The target was a PTS EIIA type-4 domain-containing protein from Erysipelotrichaceae.

Target sequence: MIGIIITGHGRFASGMKSALEVIAGECENVKTVDFEQGCSVQHFEEKMRETIERQHAVFGQVIICADLVGGTPFKSSVLLTLKNSNVQVAGGTNLGLLLEVQAGAKTGSDAQHVLQNALEMCAGSMTLFKKKKQ

Starting minibinder sequence: HRERKEERLEALAEKLKDIDGDWEPVNPDDEEDLERYLEELADMREEVEEEEEEEDGEEKEEKKQLIEELIDIVLEFMLSDEDEAILYALRRRQ

This is the structural model for those sequences.
Amino acid sequence: MIGIIITGHGRFASGMKSALEVIAGECENVKTVDFEQGCSVQHFEEKMRETIERQHAVFGQVIICADLVGGTPFKSSVLLTLKNSNVQVAGGTNLGLLLEVQAGAKTGSDAQHVLQNALEMCAGSMTLFKKKKQ
Amino acid sequence: HRERKEERLEALAEKLKDIDGDWEPVNPDDEEDLERYLEELADMREEVEEEEEEEDGEEKEEKKQLIEELIDIVLEFMLSDEDEAILYALRRRQ
Repeated sequence: MIGIIITGHGRFASGMKSALEVIAGECENVKTVDFEQGCSVQHFEEKMRETIERQHAVFGQVIICADLVGGTPFKSSVLLTLKNSNVQVAGGTNLGLLLEVQAGAKTGSDAQHVLQNALEMCAGSMTLFKKKKQ
Repeated sequence: HRERKEERLEALAEKLKDIDGDWEPVNPDDEEDLERYLEELADMREEVEEEEEEEDGEEKEEKKQLIEELIDIVLEFMLSDEDEAILYALRRRQ
């Protein structure tokens, strides 16, 4: 089983975990780190470091799912884990990605493989409903 | 474009070199060199956080800001082609 950390601006992470658990049931391997208004980057990174360490100690392999590529949650996650190949980081997280990541994390043992597969499965998952022109 | 990003990288890297002359230039066309540079910037970022503010917190803050800007640019080099490819692929699959 692979540990998961959801992180993002405001209550993105806790809100996404709530939605994930409605669909997939209780997810004991999923932790959240919110980057809320008024939180310093330093304080956020202290919380993130503690959460990464805890998940890594329990599961050995960890996937971090950040809300936006290039935002503070994503950037901090990359910087804190540069020297640890057992932790993989994704940006641009939506609920579909989290469903695929959690499904793979339950039985998988390689965080990179699980995350790469989940990203491929979710490629093109955002769409415009195409109506026929008259 | 890439030329503007390279110019900005060189300008910011030159400012960092003036403050801390021990780093080596980064080759933005070499993925391994980008990773090396990012690791060095991450290490500098932690070292600056541990520095005591004995004289002027402005100098510490300026160095922190410079390091953050360099990290952002390096990440843009490491991610820009993938971001464009992902966006393009999403458009083509619809």

All structures and effects on binding described here were predicted by computer, and none was measured in a laboratory.

The first step changed leucine 87 to phenylalanine in the binder's fourth helix, and the variant was expected to be a stronger binder than the starting design. Leu87 had made no lasting contact with the target, whereas Phe87 lay against the target's Val69 and Gly70. Glycine has no side chain and can leave the backbone of a loop exposed, so a flat aromatic ring probably covered this surface better than leucine could. The variant became the reference, the best design so far and the basis for further changes.

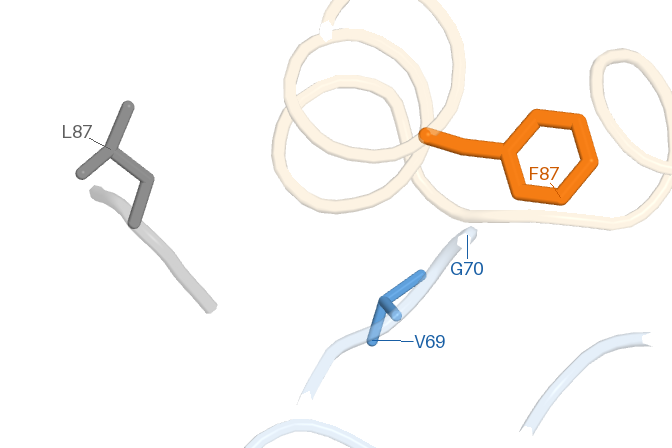
Leucine 87 to phenylalanine beside target Val69 and Gly70, with the old binder laid onto the new pose, the old side chain in gray, the new one in orange and target residues in blue. Throughout, dashed lines are the polar contacts of just the one model drawn; the description keeps to bonds found in a majority of the models.

The second step, aspartate 72 to glutamate in the binder's third helix, was predicted to impair binding. Asp72 had formed a salt bridge with the target's Lys75. Glutamate kept the charge and added one methylene group, yet the variant could not be placed reliably on the target. The bridge may have depended on the shorter side chain, although there were no trustworthy new contacts to confirm this. Asp72 was kept.

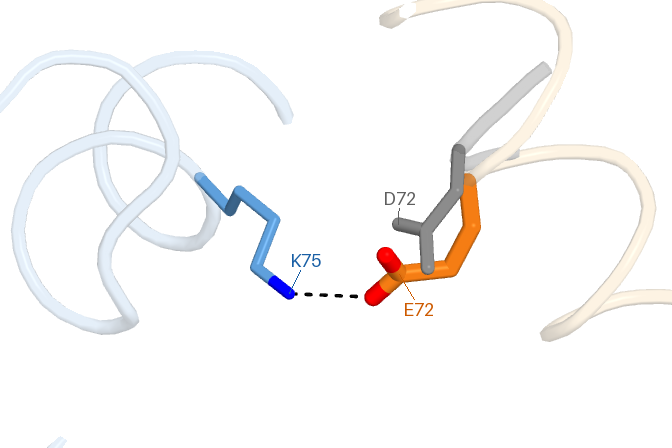
Aspartate 72 to glutamate, shown with target Lys75.

Next came alanine 42 to aspartate in the binder's second helix, and the predicted effect was negative. Ala42 had only grazed the target's Leu79 and Leu82, and with aspartate the binding arrangement became uncertain. A carboxylate beside leucines would give up water without gaining a charged partner, which is a plausible reason for the result. The reference retained alanine.

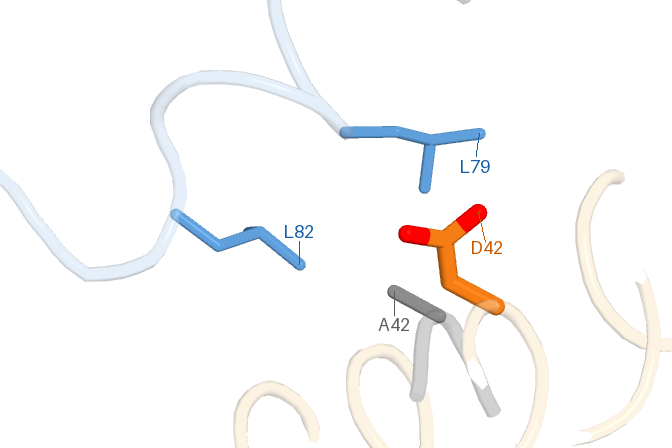
Alanine 42 to aspartate, shown with target Leu79 and Leu82.

The fourth step changed aspartate 72 to asparagine, giving what was expected to be a weaker binder. The salt bridge to target Lys75 became a hydrogen bond, and the binder's Ile71 lost its contact with the same lysine. Asparagine is about the size of aspartate but neutral, while glutamate had offered the charge at a different length. Together the two discarded variants suggested that this position needed both a negative charge and a short reach.

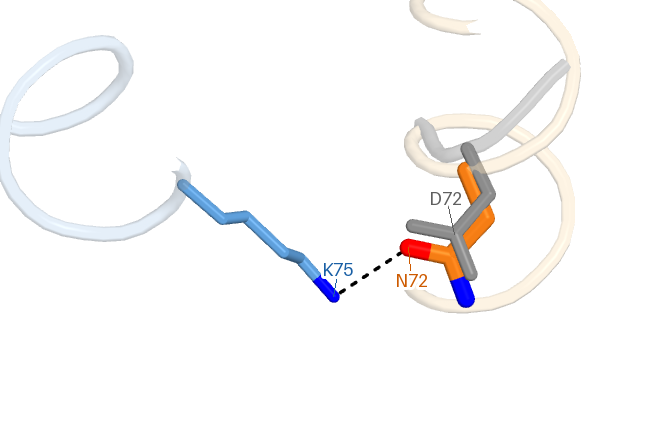
Aspartate 72 to asparagine, shown with target Lys75.

Changing leucine 90 to valine in the binder's fourth helix was predicted to improve binding. Leu90 had rested on the target's Leu68. Val90 kept that contact and also met Gly70, and the neighboring binder residue Arg91 settled against Gly70 as well. A shorter side chain may have let the helix lie closer to the target's loop, showing how removing bulk can extend an interface. This variant became the reference.

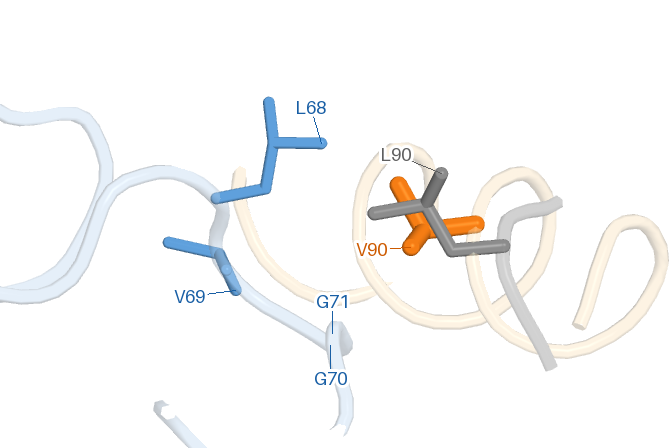
Leucine 90 to valine, shown with target Leu68, Val69, Gly70 and Gly71.

In the sixth step, arginine 91 to leucine had a negative predicted effect. The binder's Arg91 had lain against target Gly70 and hydrogen-bonded to its backbone, despite being near the like charge of target Lys75. Leu91 merely brushed those residues, and binder Ile71 lost contact with Lys75. Leucine removed the possible repulsion, but the reach and hydrogen bonding of arginine were apparently worth more, and arginine stayed.

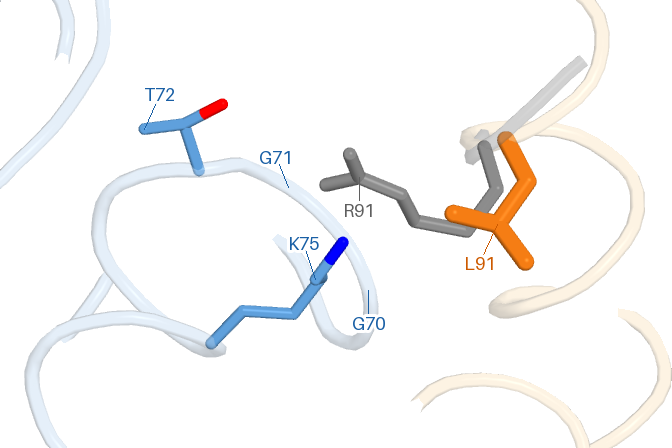
Arginine 91 to leucine, shown with target Gly70, Gly71, Thr72 and Lys75.

The seventh step combined glutamate 68 to serine, arginine 91 to glutamate and glutamine 94 to tyrosine, and was predicted to impair binding severely. In the reference, binder Glu68 had formed a salt bridge with target Lys75, Arg91 had held the Gly70 backbone, and Gln94, at the binder's C-terminus, had hydrogen-bonded to target Thr72. None of the replacements engaged the target consistently, not even Glu91, whose charge might have seemed suited to Lys75. Binder Leu75 gained a contact with Lys75, but binder Ile71 lost its own, and binder Glu39 parted from target Lys83. The loss of polar anchors was the likely cause, though it could not be assigned to any single substitution. All three were dropped.

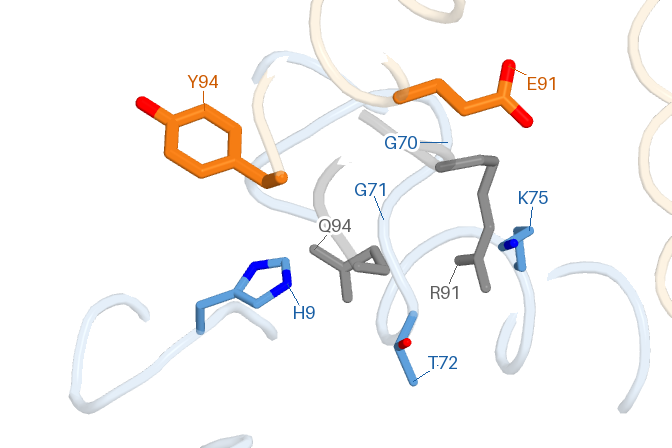
Arginine 91 to glutamate and glutamine 94 to tyrosine, shown with target His9, Gly70, Gly71, Thr72 and Lys75.

The eighth step paired leucine 75 to methionine with isoleucine 86 to glutamine, and the result was expected to be a stronger binder. Leu75, in the binder's third helix, had only skimmed target Lys75 and Val78, while Met75 nestled against both and reached Phe74. Methionine's long, flexible side chain is well suited to such an uneven, largely nonpolar surface. In the fourth helix, Gln86 made fuller contact with target Val69 than Ile86 had, while elsewhere binder Glu39 lost touch with target Lys83. Either substitution or both could have supplied the gain, and both entered the reference.

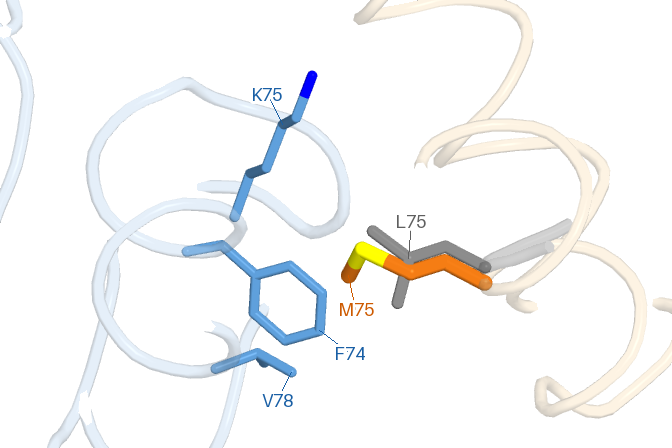
Leucine 75 to methionine, shown with target Phe74, Lys75 and Val78.

Phenylalanine 87 to methionine and arginine 91 to histidine were then tried together, and the predicted effect was strongly negative. In this reference Phe87 had touched target Val69, Gly70 and Phe74, but Met87 missed Phe74. His91 kept the hydrogen bond to the Gly70 backbone without lying against that residue as arginine had. Binder Val90 also left Gly70, and binder Gln94 lost its hydrogen bond to target Thr72. The end of the binder seemed to have loosened from the loop, so preserving the backbone hydrogen bond had not been enough. Neither substitution was retained.

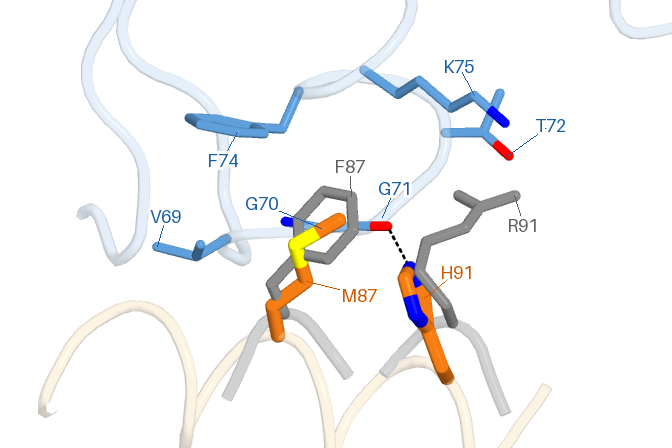
Phenylalanine 87 to methionine and arginine 91 to histidine, shown with target Val69, Gly70, Gly71, Thr72, Phe74 and Lys75.

The tenth step introduced arginine 45 to tyrosine, valine 90 to isoleucine and arginine 91 to tryptophan, which gave what was expected to be a much weaker binder. Arg45, in the binder's second helix, had formed a salt bridge with target Glu45 and leaned on target Leu79, while Val90 and Arg91 had fitted closely against the loop around Gly70. No dependable binding arrangement emerged for the variant. Losing the salt bridge or crowding the loop could each have been responsible, and the reference was unchanged.

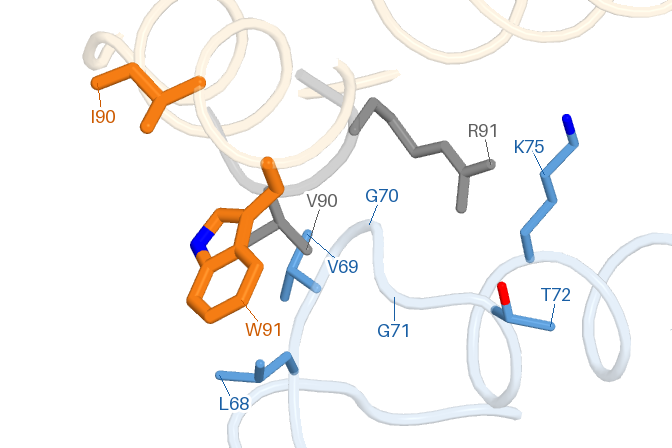
Valine 90 to isoleucine and arginine 91 to tryptophan near target Leu68, Val69, Gly70, Gly71, Thr72 and Lys75, with the variant laid onto the earlier design's pose.

Isoleucine 71 to leucine, in the binder's third helix, was predicted to impair binding. Ile71 had touched both Lys75 and Leu79 of the target. Leu71 touched only Leu79, and the binder's Leu38 lost its contact with that leucine. Because the two side chains are isomers that differ in where they branch, the result pointed to shape as the important property. Isoleucine remained.

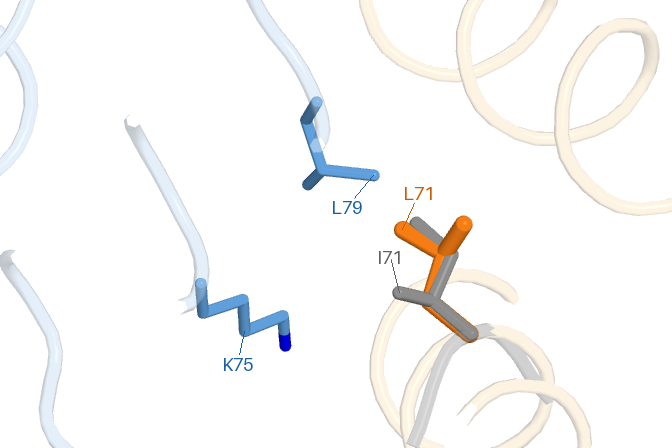
Isoleucine 71 to leucine, shown with target Lys75 and Leu79.

The twelfth step made the substitutions glutamate 53 to alanine, serine 80 to proline and aspartate 81 to glutamate, and the predicted effect was positive. Binder positions 53 and 80 lay in loops and position 81 at the start of the fourth helix, and none held a contact with the target before or after. Elsewhere, binder Gln94 gained a contact with target Gly71 and a hydrogen bond to the backbone of Thr72, while binder Gln86 left target Val69. Proline might have stiffened the turn into the fourth helix, but the contacts did not reveal which substitution mattered. All three were carried into the reference.

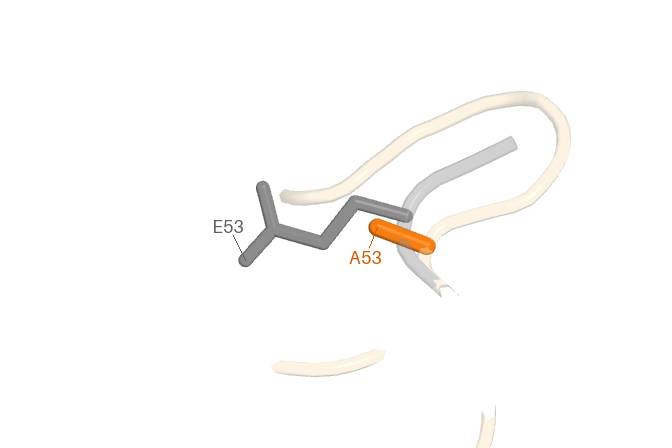
Glutamate 53 to alanine, with no target residue near enough to be drawn.

With lysine 64 to tyrosine and arginine 91 to serine, the design was expected to be a weaker binder. Lys64, in the binder's third helix, had stayed clear of the target, whereas Tyr64 hydrogen-bonded to target Gln42. Ser91 exchanged arginine's hold on Gly70 for a hydrogen bond to target Lys75. Binder Met75 gained a contact with target Leu79, as did binder Phe87 with Lys75. Against this, the salt bridge from binder Glu68 to Lys75 disappeared, Ile71 left Lys75, Arg45 left Leu79, and binder Glu49 came near the like-charged target Glu45. The new interactions apparently did not repay those losses, and the pair was set aside.

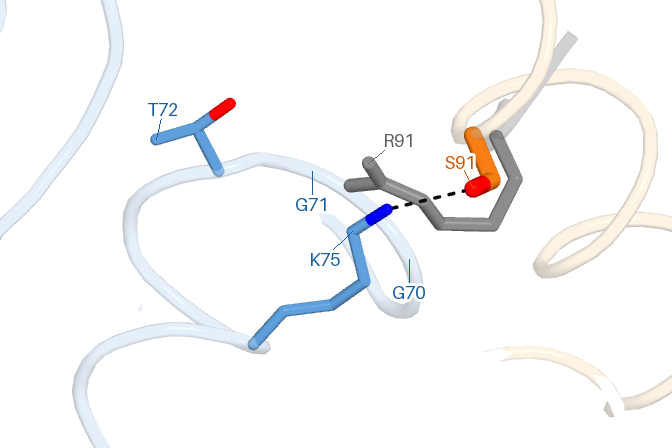
Arginine 91 to serine, shown with target Gly70, Gly71, Thr72 and Lys75.

The fourteenth step joined aspartate 18 to glutamate, tryptophan 23 to isoleucine and isoleucine 71 to leucine, and was predicted to impair binding. Binder positions 18, in the first helix, and 23, in a loop, had no lasting target contacts with either residue. Leu71 again kept target Leu79 and lost Lys75. This matched its behavior as a lone substitution, although an effect of the other two on the binder's fold could not be excluded. The reference stood.

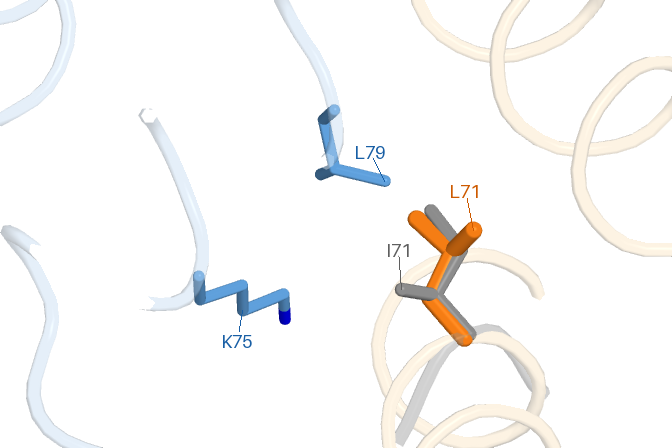
Isoleucine 71 to leucine, shown with target Lys75 and Leu79.

For lysine 5 to asparagine, glycine 57 to threonine and lysine 60 to arginine, the predicted effect was essentially neutral. These positions, in the binder's first and third helices, did not engage the target before or after, which was consistent with so little change. The substitutions were not adopted.

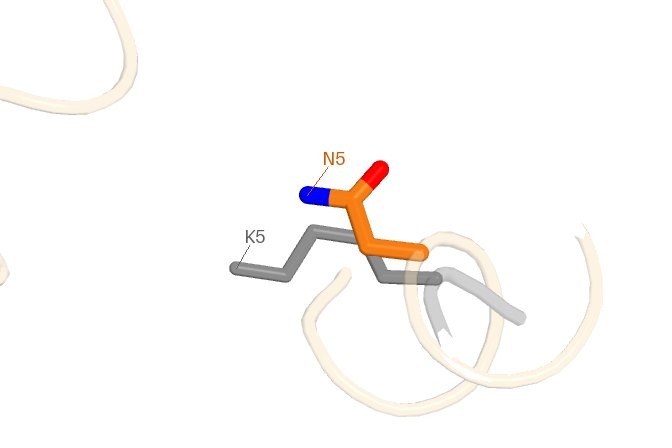
Lysine 5 to asparagine, with no target residue near enough to be drawn.

The sixteenth step combined glutamate 6 to valine, tryptophan 23 to isoleucine and isoleucine 71 to leucine, and its predicted effect was negative. Binder positions 6 and 23 remained out of contact with the target. This time Leu71 touched both target Lys75 and Leu79, but binder Leu38 lost Leu79. Loss of the Lys75 contact therefore could not explain every Leu71 variant. A generally poorer fit around these target residues was more plausible, with the other substitutions possibly contributing. This variant was also discarded.

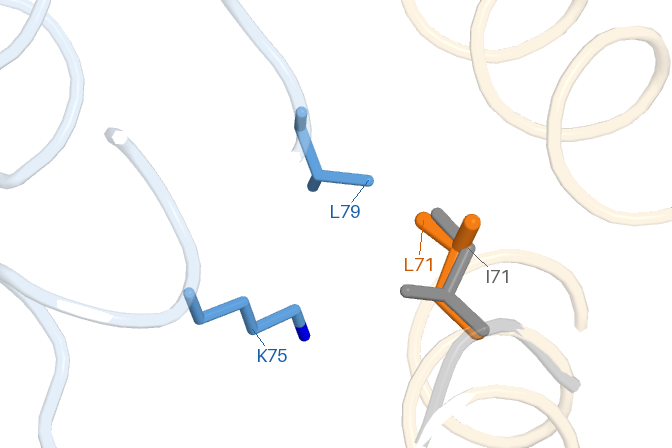
Isoleucine 71 to leucine, shown with target Lys75 and Leu79.

The best design overall was the reference established in the twelfth step. It carried Ala53, Met75, Pro80, Glu81, Gln86, Phe87 and Val90, had a confidently modelled interface, and was expected to be a much stronger binder than the starting design.

Final sequence: HRERKEERLEALAEKLKDIDGDWEPVNPDDEEDLERYLEELADMREEVEEEEAEEDGEEKEEKKQLIEELIDIVMEFMLPEEDEAQFYAVRRRQ

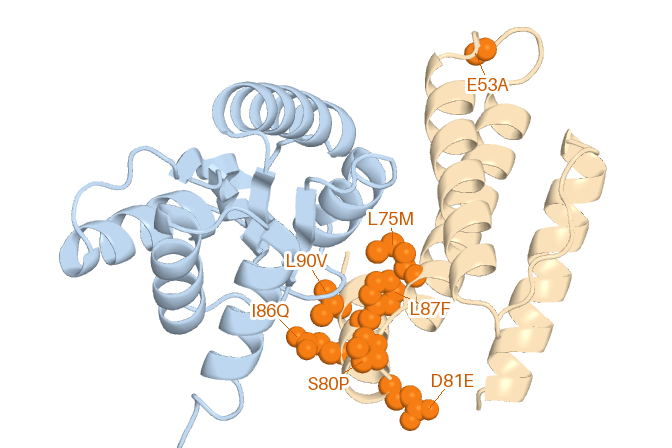
The whole final complex, with the target in pale blue, the binder in pale orange and the side chains that differ from the start as orange spheres.

The predictions favored a binder that covered both the target's helical face and its loop from Leu68 to Gly71. On the helical face, target Lys75 was met by the acidic Glu68 and the short, acidic Asp72, with the beta-branched Ile71 and flexible Met75 alongside. Met75 also reached target Phe74 and Val78. Target Leu79 and Leu82 were covered by the binder's nonpolar Leu38, with the small Ala42 nearby. Binder Asp43, Arg45 and Glu46 formed salt bridges with target Lys83, Glu45 and Arg49, respectively, though none was tested alone.

At the loop, the predictions favored an aromatic Phe87 over target Val69 and Gly70, a compact Val90 against Leu68 and Gly70, and a long Arg91 that both lay against Gly70 and hydrogen-bonded to its backbone. The binder's Leu79 added a nonpolar contact with Val69, and its polar Gln94 hydrogen-bonded to target His9 and Thr72. The changes to avoid, on this computed evidence, were introducing an acid at binder position 42, lengthening or neutralizing Asp72, exchanging Ile71 for leucine, and replacing Arg91, which was absent only from variants expected to be weaker binders.